Mutating a minibinder against a pyridoxamine 5'-phosphate oxidase domain

The target is a bacterial protein containing a pyridoxamine 5'-phosphate oxidase N-terminal domain. Its site combines helices, loops and strands, with both greasy and charged side chains.

Target sequence: MTSEQLQDLRELLSSQRLLSLSVLIDGAPYAGLLPYTFVPEHGAVLVHASKLARHTRGLEPGARFSMVIHRPDRPDADPLQVPRVTLEGTVEVLERGTDDYREGQRSYIARFPSSEQTFQLGDFNLYHLRFEKGRYVGGFARAVNVTARDVKLLA

Starting binder, 65 residues: MTNEEKLKKIFEILERKYRKLKDIYEKNGSLTPKERRRLDRVIDQMTIVILFPNEDFDLEAVEAD

The predicted pose of the binder on its target:
């Protein structure tokens, strides 16, 4: 990716609040919609999810995920021009009592202040969805691969 | 009531519903299809309230659900 494309990707990841998650549950694809925050220093997004939610069954440590983040579709614009990214990688569960967990909790609550109560439920975990590769589409015919090196440069 | 007070009451209701369904799951090792739909709905409602804390939510609808 060029420096301009990397900056556009950072802005996309920082500006949106929802990701479309794809995971495997019992060998079948399952799609979910999750609030997230971008954590460029970890090459990841942070999600906070209940262990009892269906989509969370596909978020075991080391599981593969795919996700899509896109700008809003507009009725007056070509949907193929909507800037978007597909990213795939590996799930990591943050352990309670670690600096990573405390940092993640602070970051998530800073973005979603109303989420503070869900941290007291005991069945919600913090997850890094760590990026390994993907594909950024800045518009029609403007697609580029996101490499492992590009992920490191998001920081 | 203020929107902040209303939001707090909505979260208290959602938390009670969540804990009740969690207790059923822990006791029985599973949920029925109806209980699964209720839990999914509670989790979705929590997500919506987290994303839109200034929305004028219907407290009575949450209580009745």
């Amino acid at each position: 990716m060029t420096s301009e494309q990397l900056q556009d990707l950072r802005e996309l990841l920082s500006s949106q609040r929802l990701l479309s998650l794809s995971v495997l549950i019992d060998g079948a694809p399952y799609a979910g919609l999750l609030p997230y925050t971008f954590v460029p220093e970890h090459g990841a997004v942070l999600v906070h999810a209940s262990k009892l939610a269906r989509h969370t069954r596909g978020l075991e440590p080391g599981a593969r995920f795919s996700m899509v983040i896109h700008r809003p579709d507009r009725p007056d614009a070509d949907p193929l021009q909507v800037p978007r990214v597909t990213l795939e990688g590996t799930v990591e569960v943050l352990e309670r009592g670690t600096d990573d967990y405390r940092e993640g909790q602070r970051s998530y609550i800073a973005r979603f202040p109303s989420s503070e109560q869900t941290f007291q439920l005991g069945d919600f975990n913090l997850y890094h969805l760590r990026f390994e590769k993907g594909r950024y589409v800045g518009g029609f015919a403007r697609a580029v691969n996101v490499t492992a090196r590009d992920v490191k440069l998001l920081a | 009531m203020t929107n902040e007070e209303k939001l707090k009451k909505i979260f208290e209701i959602l938390e009670r519903k969540y804990r009740k369904l969690k207790d059923i799951y822990e006791k029985n090792g599973s949920l029925t299809p109806k209980e699964r739909r209720r839990l999914d709905r509670v989790i979705d409602q929590m997500t919506i309230v987290i994303l839109f804390p200034n929305e004028d939510f219907d407290l009575e609808a949450v209580e009745a659900d």

The structures and verdicts here all come from computation, and no affinity has been measured. Each variant is compared with the baseline, the best design so far. Mutations are always in the binder, and the residues they touch belong to the target.

Problem. Tyr18 hydrogen-bonds to target Ser50 and lies against Leu52, Leu121, Asp123 and Phe124; Ile50 meets target Phe112 and Ser115. Is Tyr18Phe with Ile50Tyr predicted to be deleterious to binding?

Solution. Yes, and the baseline stays. The variant cannot be placed reliably on the target. Losing the hydroxyl at 18 or crowding position 50 could each be responsible.

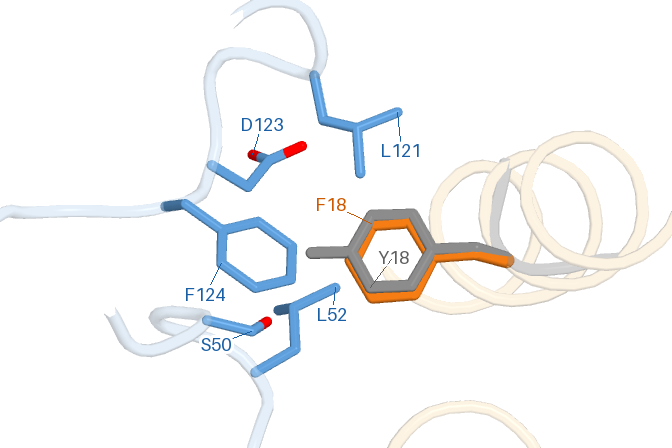
Tyr18Phe laid onto the earlier pose, with the old side chain gray, the new one orange, and target Ser50, Leu52, Leu121, Asp123 and Phe124 blue. Only one of the repeated predictions is pictured each time, with dashes for its possible hydrogen bonds; the text follows the consensus of the predictions, so the two can differ.

Problem. Arg19 grazes target Gln120 and Leu121. Leu51 rests against target Leu18, Pro35 and Phe112, and its backbone hydrogen-bonds to Arg17. Would Arg19Lys with Leu51Phe be preferred over the baseline?

Solution. No, the baseline is predicted to bind better. No dependable binding arrangement emerges. The ring at 51 is the likelier culprit, since Arg19 is peripheral.

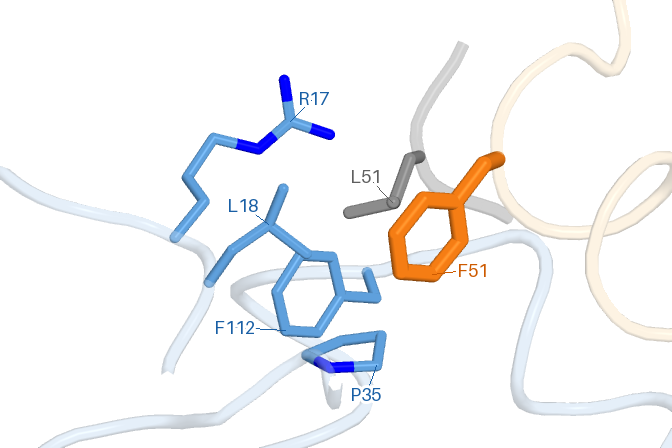
Leu51Phe with target Arg17, Leu18, Pro35 and Phe112.

Problem. Lys34, on the second helix, has no lasting contact with the target. In deciding what to keep, should we expect Lys34Glu to bind worse?

Solution. No, it should bind about the same, and the baseline stays. Glutamate also finds no partner, which probably makes the charge reversal harmless.

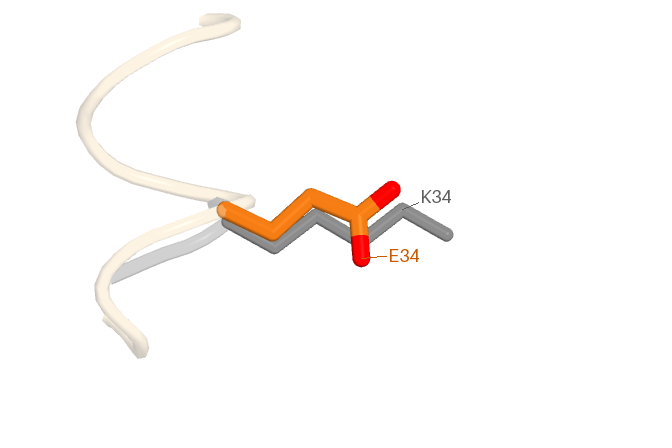
Lys34Glu, with no target residue near enough to draw.

Problem. Met46 brushes target Leu121 and Phe124, while Ile50 meets Phe112 and Ser115. Say what Met46Ser with Ile50Val does to the modelled interaction.

Solution. It loosens it, and the variant is dropped. Its position on the target is uncertain. Both side chains shrink, plausibly leaving too little nonpolar surface on the second helix.

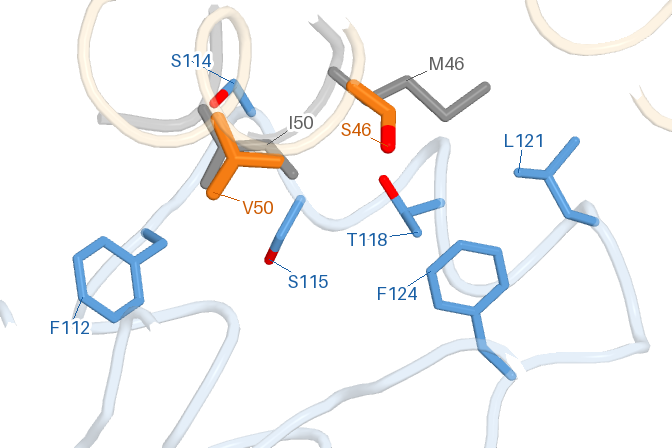
Met46Ser and Ile50Val with target Phe112, Ser114, Ser115, Thr118, Leu121 and Phe124.

Problem. Arg36 hydrogen-bonds to the backbone of target Leu52, and Ile43 touches Ala53. Is Arg36Glu with Ile43Leu predicted to be deleterious?

Solution. No, it is advantageous and becomes the baseline. Glu36 forms a salt bridge with target Arg57, and Leu43 reaches Ser50 as well as Ala53. Complementary charge and a better nonpolar fit may both contribute.

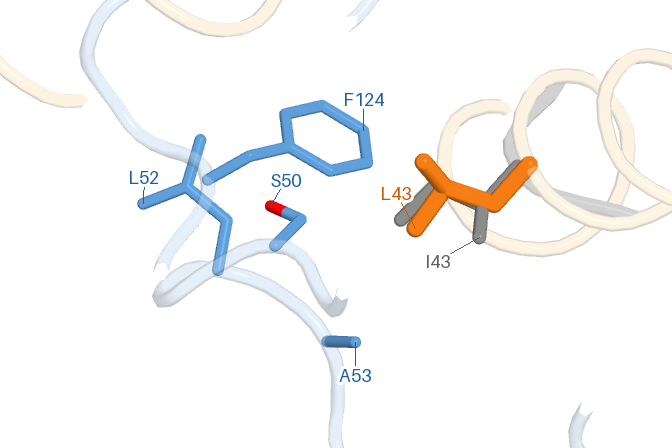
Ile43Leu with target Ser50, Leu52, Ala53 and Phe124.

Problem. Met46 only skims target Thr118, Leu121 and Phe124. Would Met46Tyr be preferred over the baseline?

Solution. Yes, it is predicted to bind better and is kept. The ring settles against Thr118 and Leu121. Binder Ile50 gains target Ser114, although binder Tyr18 loses its packing with Ser50. A broad, rigid ring seems to cover this patch better than flexible methionine.

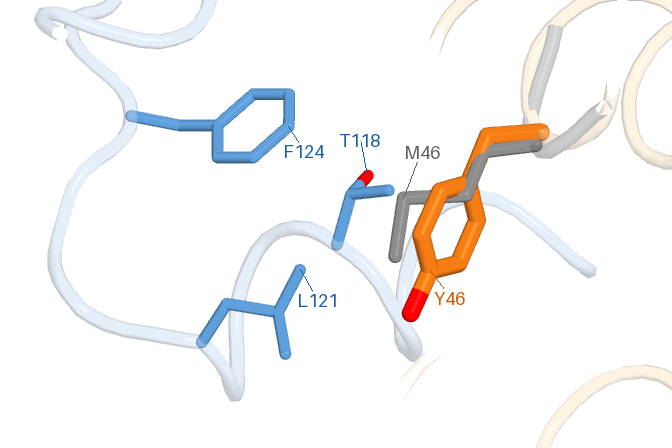
Met46Tyr with target Thr118, Leu121 and Phe124.

Problem. Glu36 pairs with target Arg57, and Pro53, in a binder loop, grazes target Ser114. Should we expect Glu36Asp with Pro53Glu to bind worse?

Solution. No, about the same, so the baseline stays. The shorter Asp36 loses the salt bridge and only brushes target Arg54, while Glu53 hydrogen-bonds to the side chain and backbone of Ser114. The loss and gain may cancel.

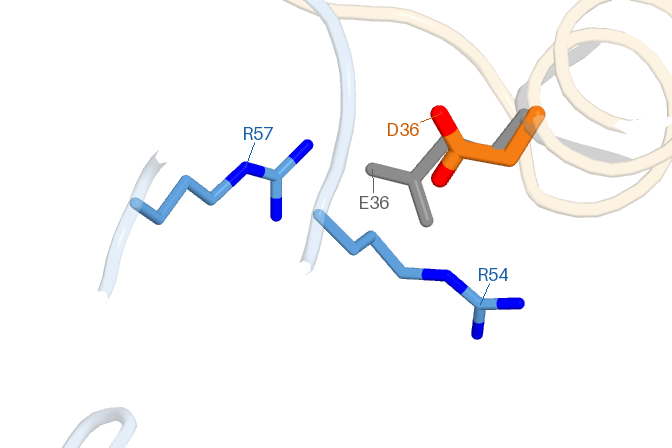
Glu36Asp with target Arg54 and Arg57.

Problem. Phe11 lies against target Ser114 and Gln117, and Leu43 against Ser50 and Ala53. Say what Phe11Leu with Leu43Met does to the modelled interaction.

Solution. Nothing notable; the interaction holds and the baseline stays. Leu11 keeps Gln117, adding a backbone hydrogen bond, and Met43 trades Ser50 for Phe124. Binder Leu7 and Glu15 pick up target Ser114 and Gln117, respectively, while binder Tyr46, Ile50 and Leu51 give up some packing. Contacts appear to be redistributed without net gain.

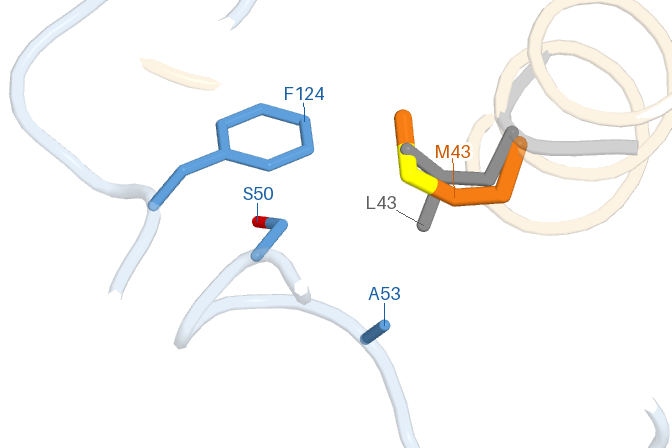
Leu43Met with target Ser50, Ala53 and Phe124.

Problem. Asp40 has no regular partner, whereas Ile50 sits against target Phe112, Ser114 and Ser115. Is Asp40Arg with Ile50Ala predicted to be deleterious?

Solution. Yes, and it is dropped. The binder docks differently, with neither new residue holding on to the target. Alanine probably removes a hydrophobic anchor, though the charge reversal may also matter.

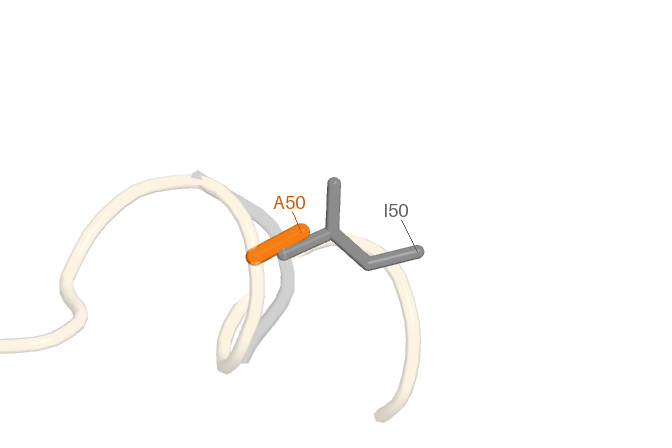
Ile50Ala with the old binder laid onto the new pose and no target residue near enough to draw.

Problem. Leu51 nestles among target Arg17, Leu18, Pro35 and Phe112, with a backbone hydrogen bond to Arg17. Would Leu51Phe alone be preferred over the baseline?

Solution. No, the baseline is predicted to bind better. Phenylalanine touches the same residues but loses the hydrogen bond. Its bulk may push the backbone out of position.

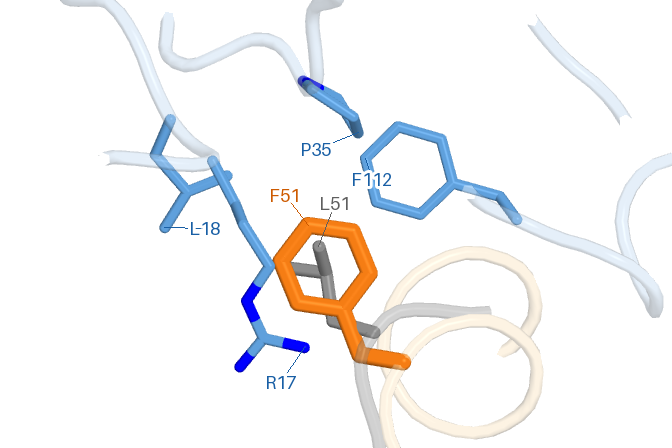
Leu51Phe with target Arg17, Leu18, Pro35 and Phe112.

Problem. Lys22 forms a salt bridge with target Asp123 and touches Leu52, as does binder Leu39. Should we expect Lys22Arg with Leu39Val to bind worse?

Solution. No, it should bind better, and it becomes the baseline. Arg22 keeps the salt bridge, trades Leu52 for Lys51 and hydrogen-bonds to the backbone of target Leu121; Val39 still touches Leu52. Binder Tyr18 regains its packing with Ser50 and hydrogen-bonds to Asp123, while binder Glu26 no longer sits near that like charge. Arginine's branched tip may organize this network, but valine's share is unknown.

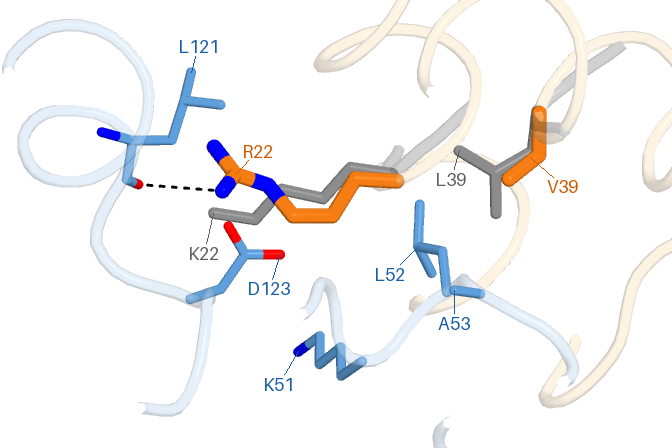
Lys22Arg and Leu39Val with target Lys51, Leu52, Ala53, Leu121 and Asp123.

Problem. Leu43 meets target Ser50 and Ala53, and Pro53 grazes Ser114. Say what Leu43Tyr with Pro53Met does to the modelled interaction.

Solution. It loosens it greatly, and the baseline stays. Tyr43 reaches target Ala49, His55, Phe124 and the backbone of His48, and Met53 meets Ser114. Despite further new contacts, binder Tyr18 loses its hydrogen bond to Asp123, Glu36 a salt bridge with Arg54, and Ile50 its contact with Ser114. The large ring may wedge the helix out of place, although it is not tested alone.

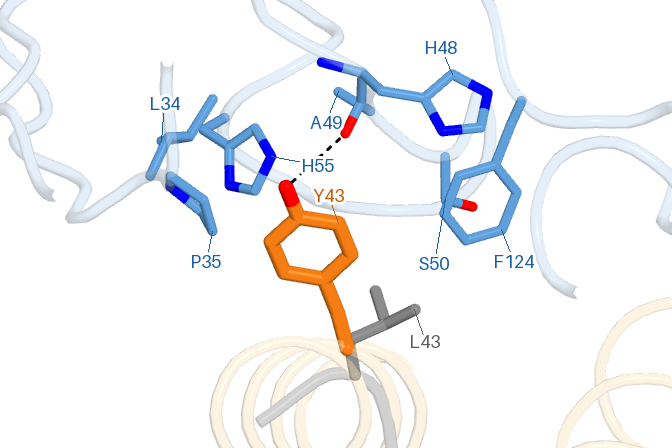
Leu43Tyr with target Leu34, Pro35, His48, Ala49, Ser50, His55 and Phe124.

Problem. Tyr46 covers target Thr118 and Leu121. Is Tyr46Phe predicted to be deleterious?

Solution. Yes, and tyrosine stays. Phe46 keeps Thr118 but loses Leu121. Tyrosine has no evident hydrogen bond to the target, so the cost may lie in how the ring is seated in this baseline.

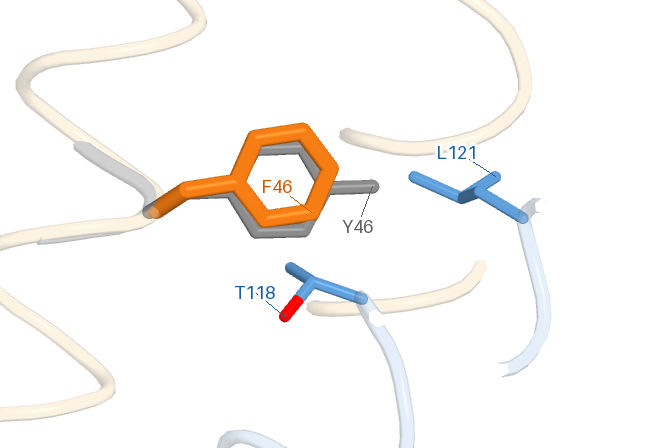
Tyr46Phe with target Thr118 and Leu121.

Problem. Glu15, on the first helix, leans on target Leu121. Would Glu15Lys be preferred over the baseline?

Solution. No, neither is predicted to bind better, and the baseline stays. Lys15 makes the same contact, probably through the carbon stem that both side chains share.

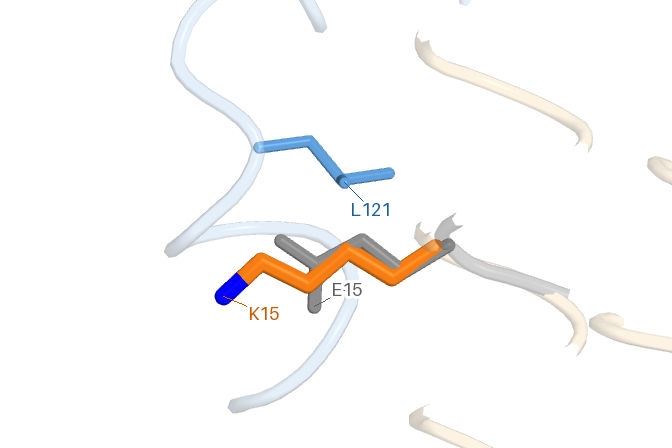
Glu15Lys with target Leu121.

Problem. Tyr18 hydrogen-bonds to target Ser50 and Asp123 amid Leu52, Leu121 and Phe124. Leu51 occupies the patch around target Leu18, Pro35 and Phe112. Should we expect Tyr18His with Leu51Lys to bind worse?

Solution. Yes, far worse, and it is dropped. No trustworthy complex is found. Histidine lacks tyrosine's reach, and lysine brings charge into a greasy patch beside target Arg17; either could be damaging.

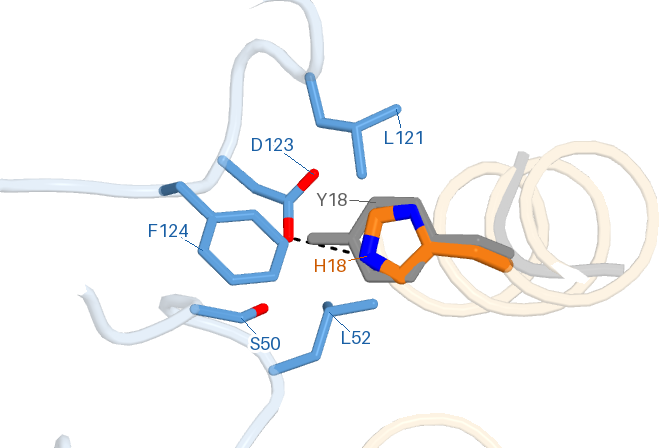
Tyr18His with target Ser50, Leu52, Leu121, Asp123 and Phe124.

Problem. Glu15 touches target Leu121, and Tyr46 touches Thr118 and Leu121. Say what Glu15Lys and Tyr46Phe together do to the modelled interaction.

Solution. They tighten it, and both enter the baseline, although separately one is neutral and the other harmful. Lys15 now hydrogen-bonds to target Gln117 and Gln120, Phe46 holds both Thr118 and Leu121, and binder Arg19 closes on Leu121. The mutations border the same target helix and may together let it sit more snugly, though the contacts do not reveal why both are needed.

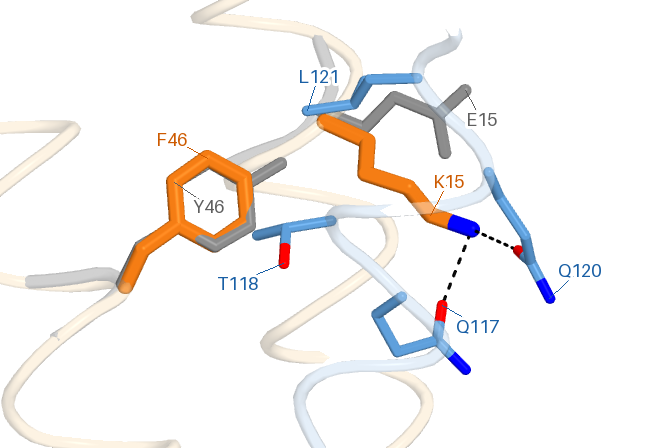
Glu15Lys and Tyr46Phe with target Gln117, Thr118, Gln120 and Leu121.

Problem. Lys8 and Asp23, on the first helix, make no persistent contact with the target. Is Lys8Glu with Asp23Ala predicted to be deleterious?

Solution. No, it is neutral, and the baseline stays. The replacements also remain clear of the target, which likely explains the indifference.

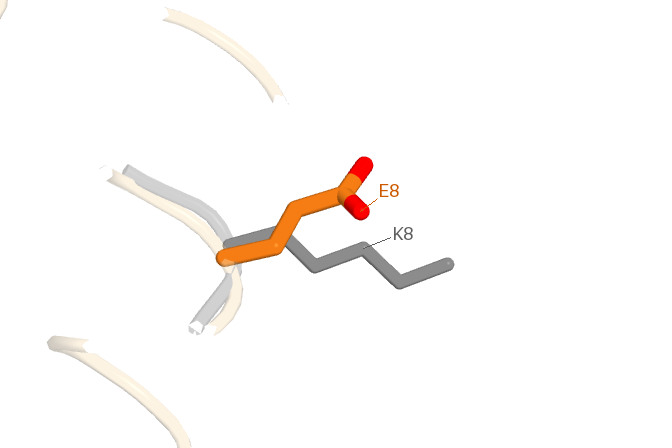
Lys8Glu, with no target residue near enough to draw.

Problem. Phe46 rests against target Thr118 and Leu121. Would Phe46Trp be preferred over the baseline?

Solution. No, the baseline is predicted to bind better. Trp46 keeps both contacts and hydrogen-bonds to Thr118. However, binder Arg22 loses its bond to the Leu121 backbone, Glu26 a salt bridge with target Lys51, and Ile50 its contact with Ser114. The double ring probably displaces the binder enough to outweigh the gain.

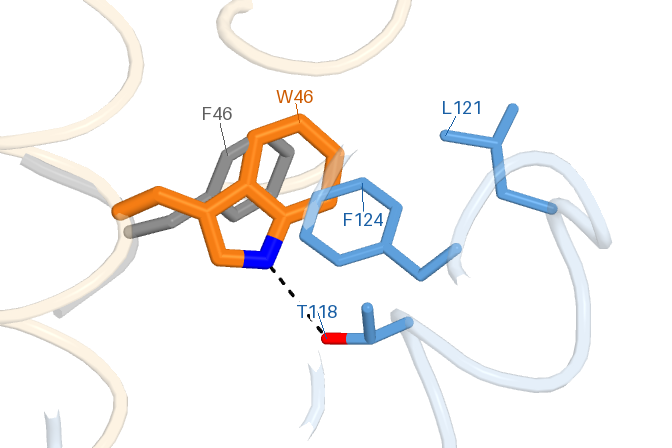
Phe46Trp with target Thr118, Leu121 and Phe124.

The best design overall carries Glu15Lys, Lys22Arg, Arg36Glu, Leu39Val, Ile43Leu and Met46Phe. It is predicted to bind far better than the start, with a confidently modelled interface.

Final binder: MTNEEKLKKIFEILKRKYRKLRDIYEKNGSLTPKEERRVDRVLDQFTIVILFPNEDFDLEAVEAD

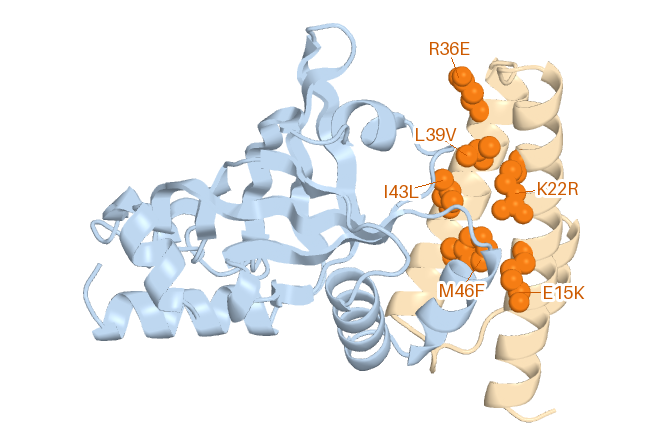
The final complex, with the target pale blue, the binder pale orange and side chains that differ from the start as orange spheres.

On the binder's first helix, the predictions favor Tyr18, whose ring lies among target Leu52, Leu121 and Phe124 while its hydroxyl can bond to Ser50 and Asp123. They also favor Arg22 facing Asp123, and Lys15 facing Gln117 and Gln120 when paired with Phe46.

On the second helix, they favor Glu36 opposite target Arg57, moderate nonpolar side chains at 39 and 43, and a single aromatic ring at 46 over Thr118 and Leu121. Ile50 and Leu51 suit the surface around target Phe112. The preferences at 18, 22, 36, 39, 43 and 50 rest on paired mutations and are less certain.

The predictions discourage excess bulk, clearly for Trp46 and Phe51 and probably for Tyr43, as well as shrinking Ile50 or placing a charge at 51. Charge changes at binder positions 8, 23 and 34, away from the interface, offer no computed gain.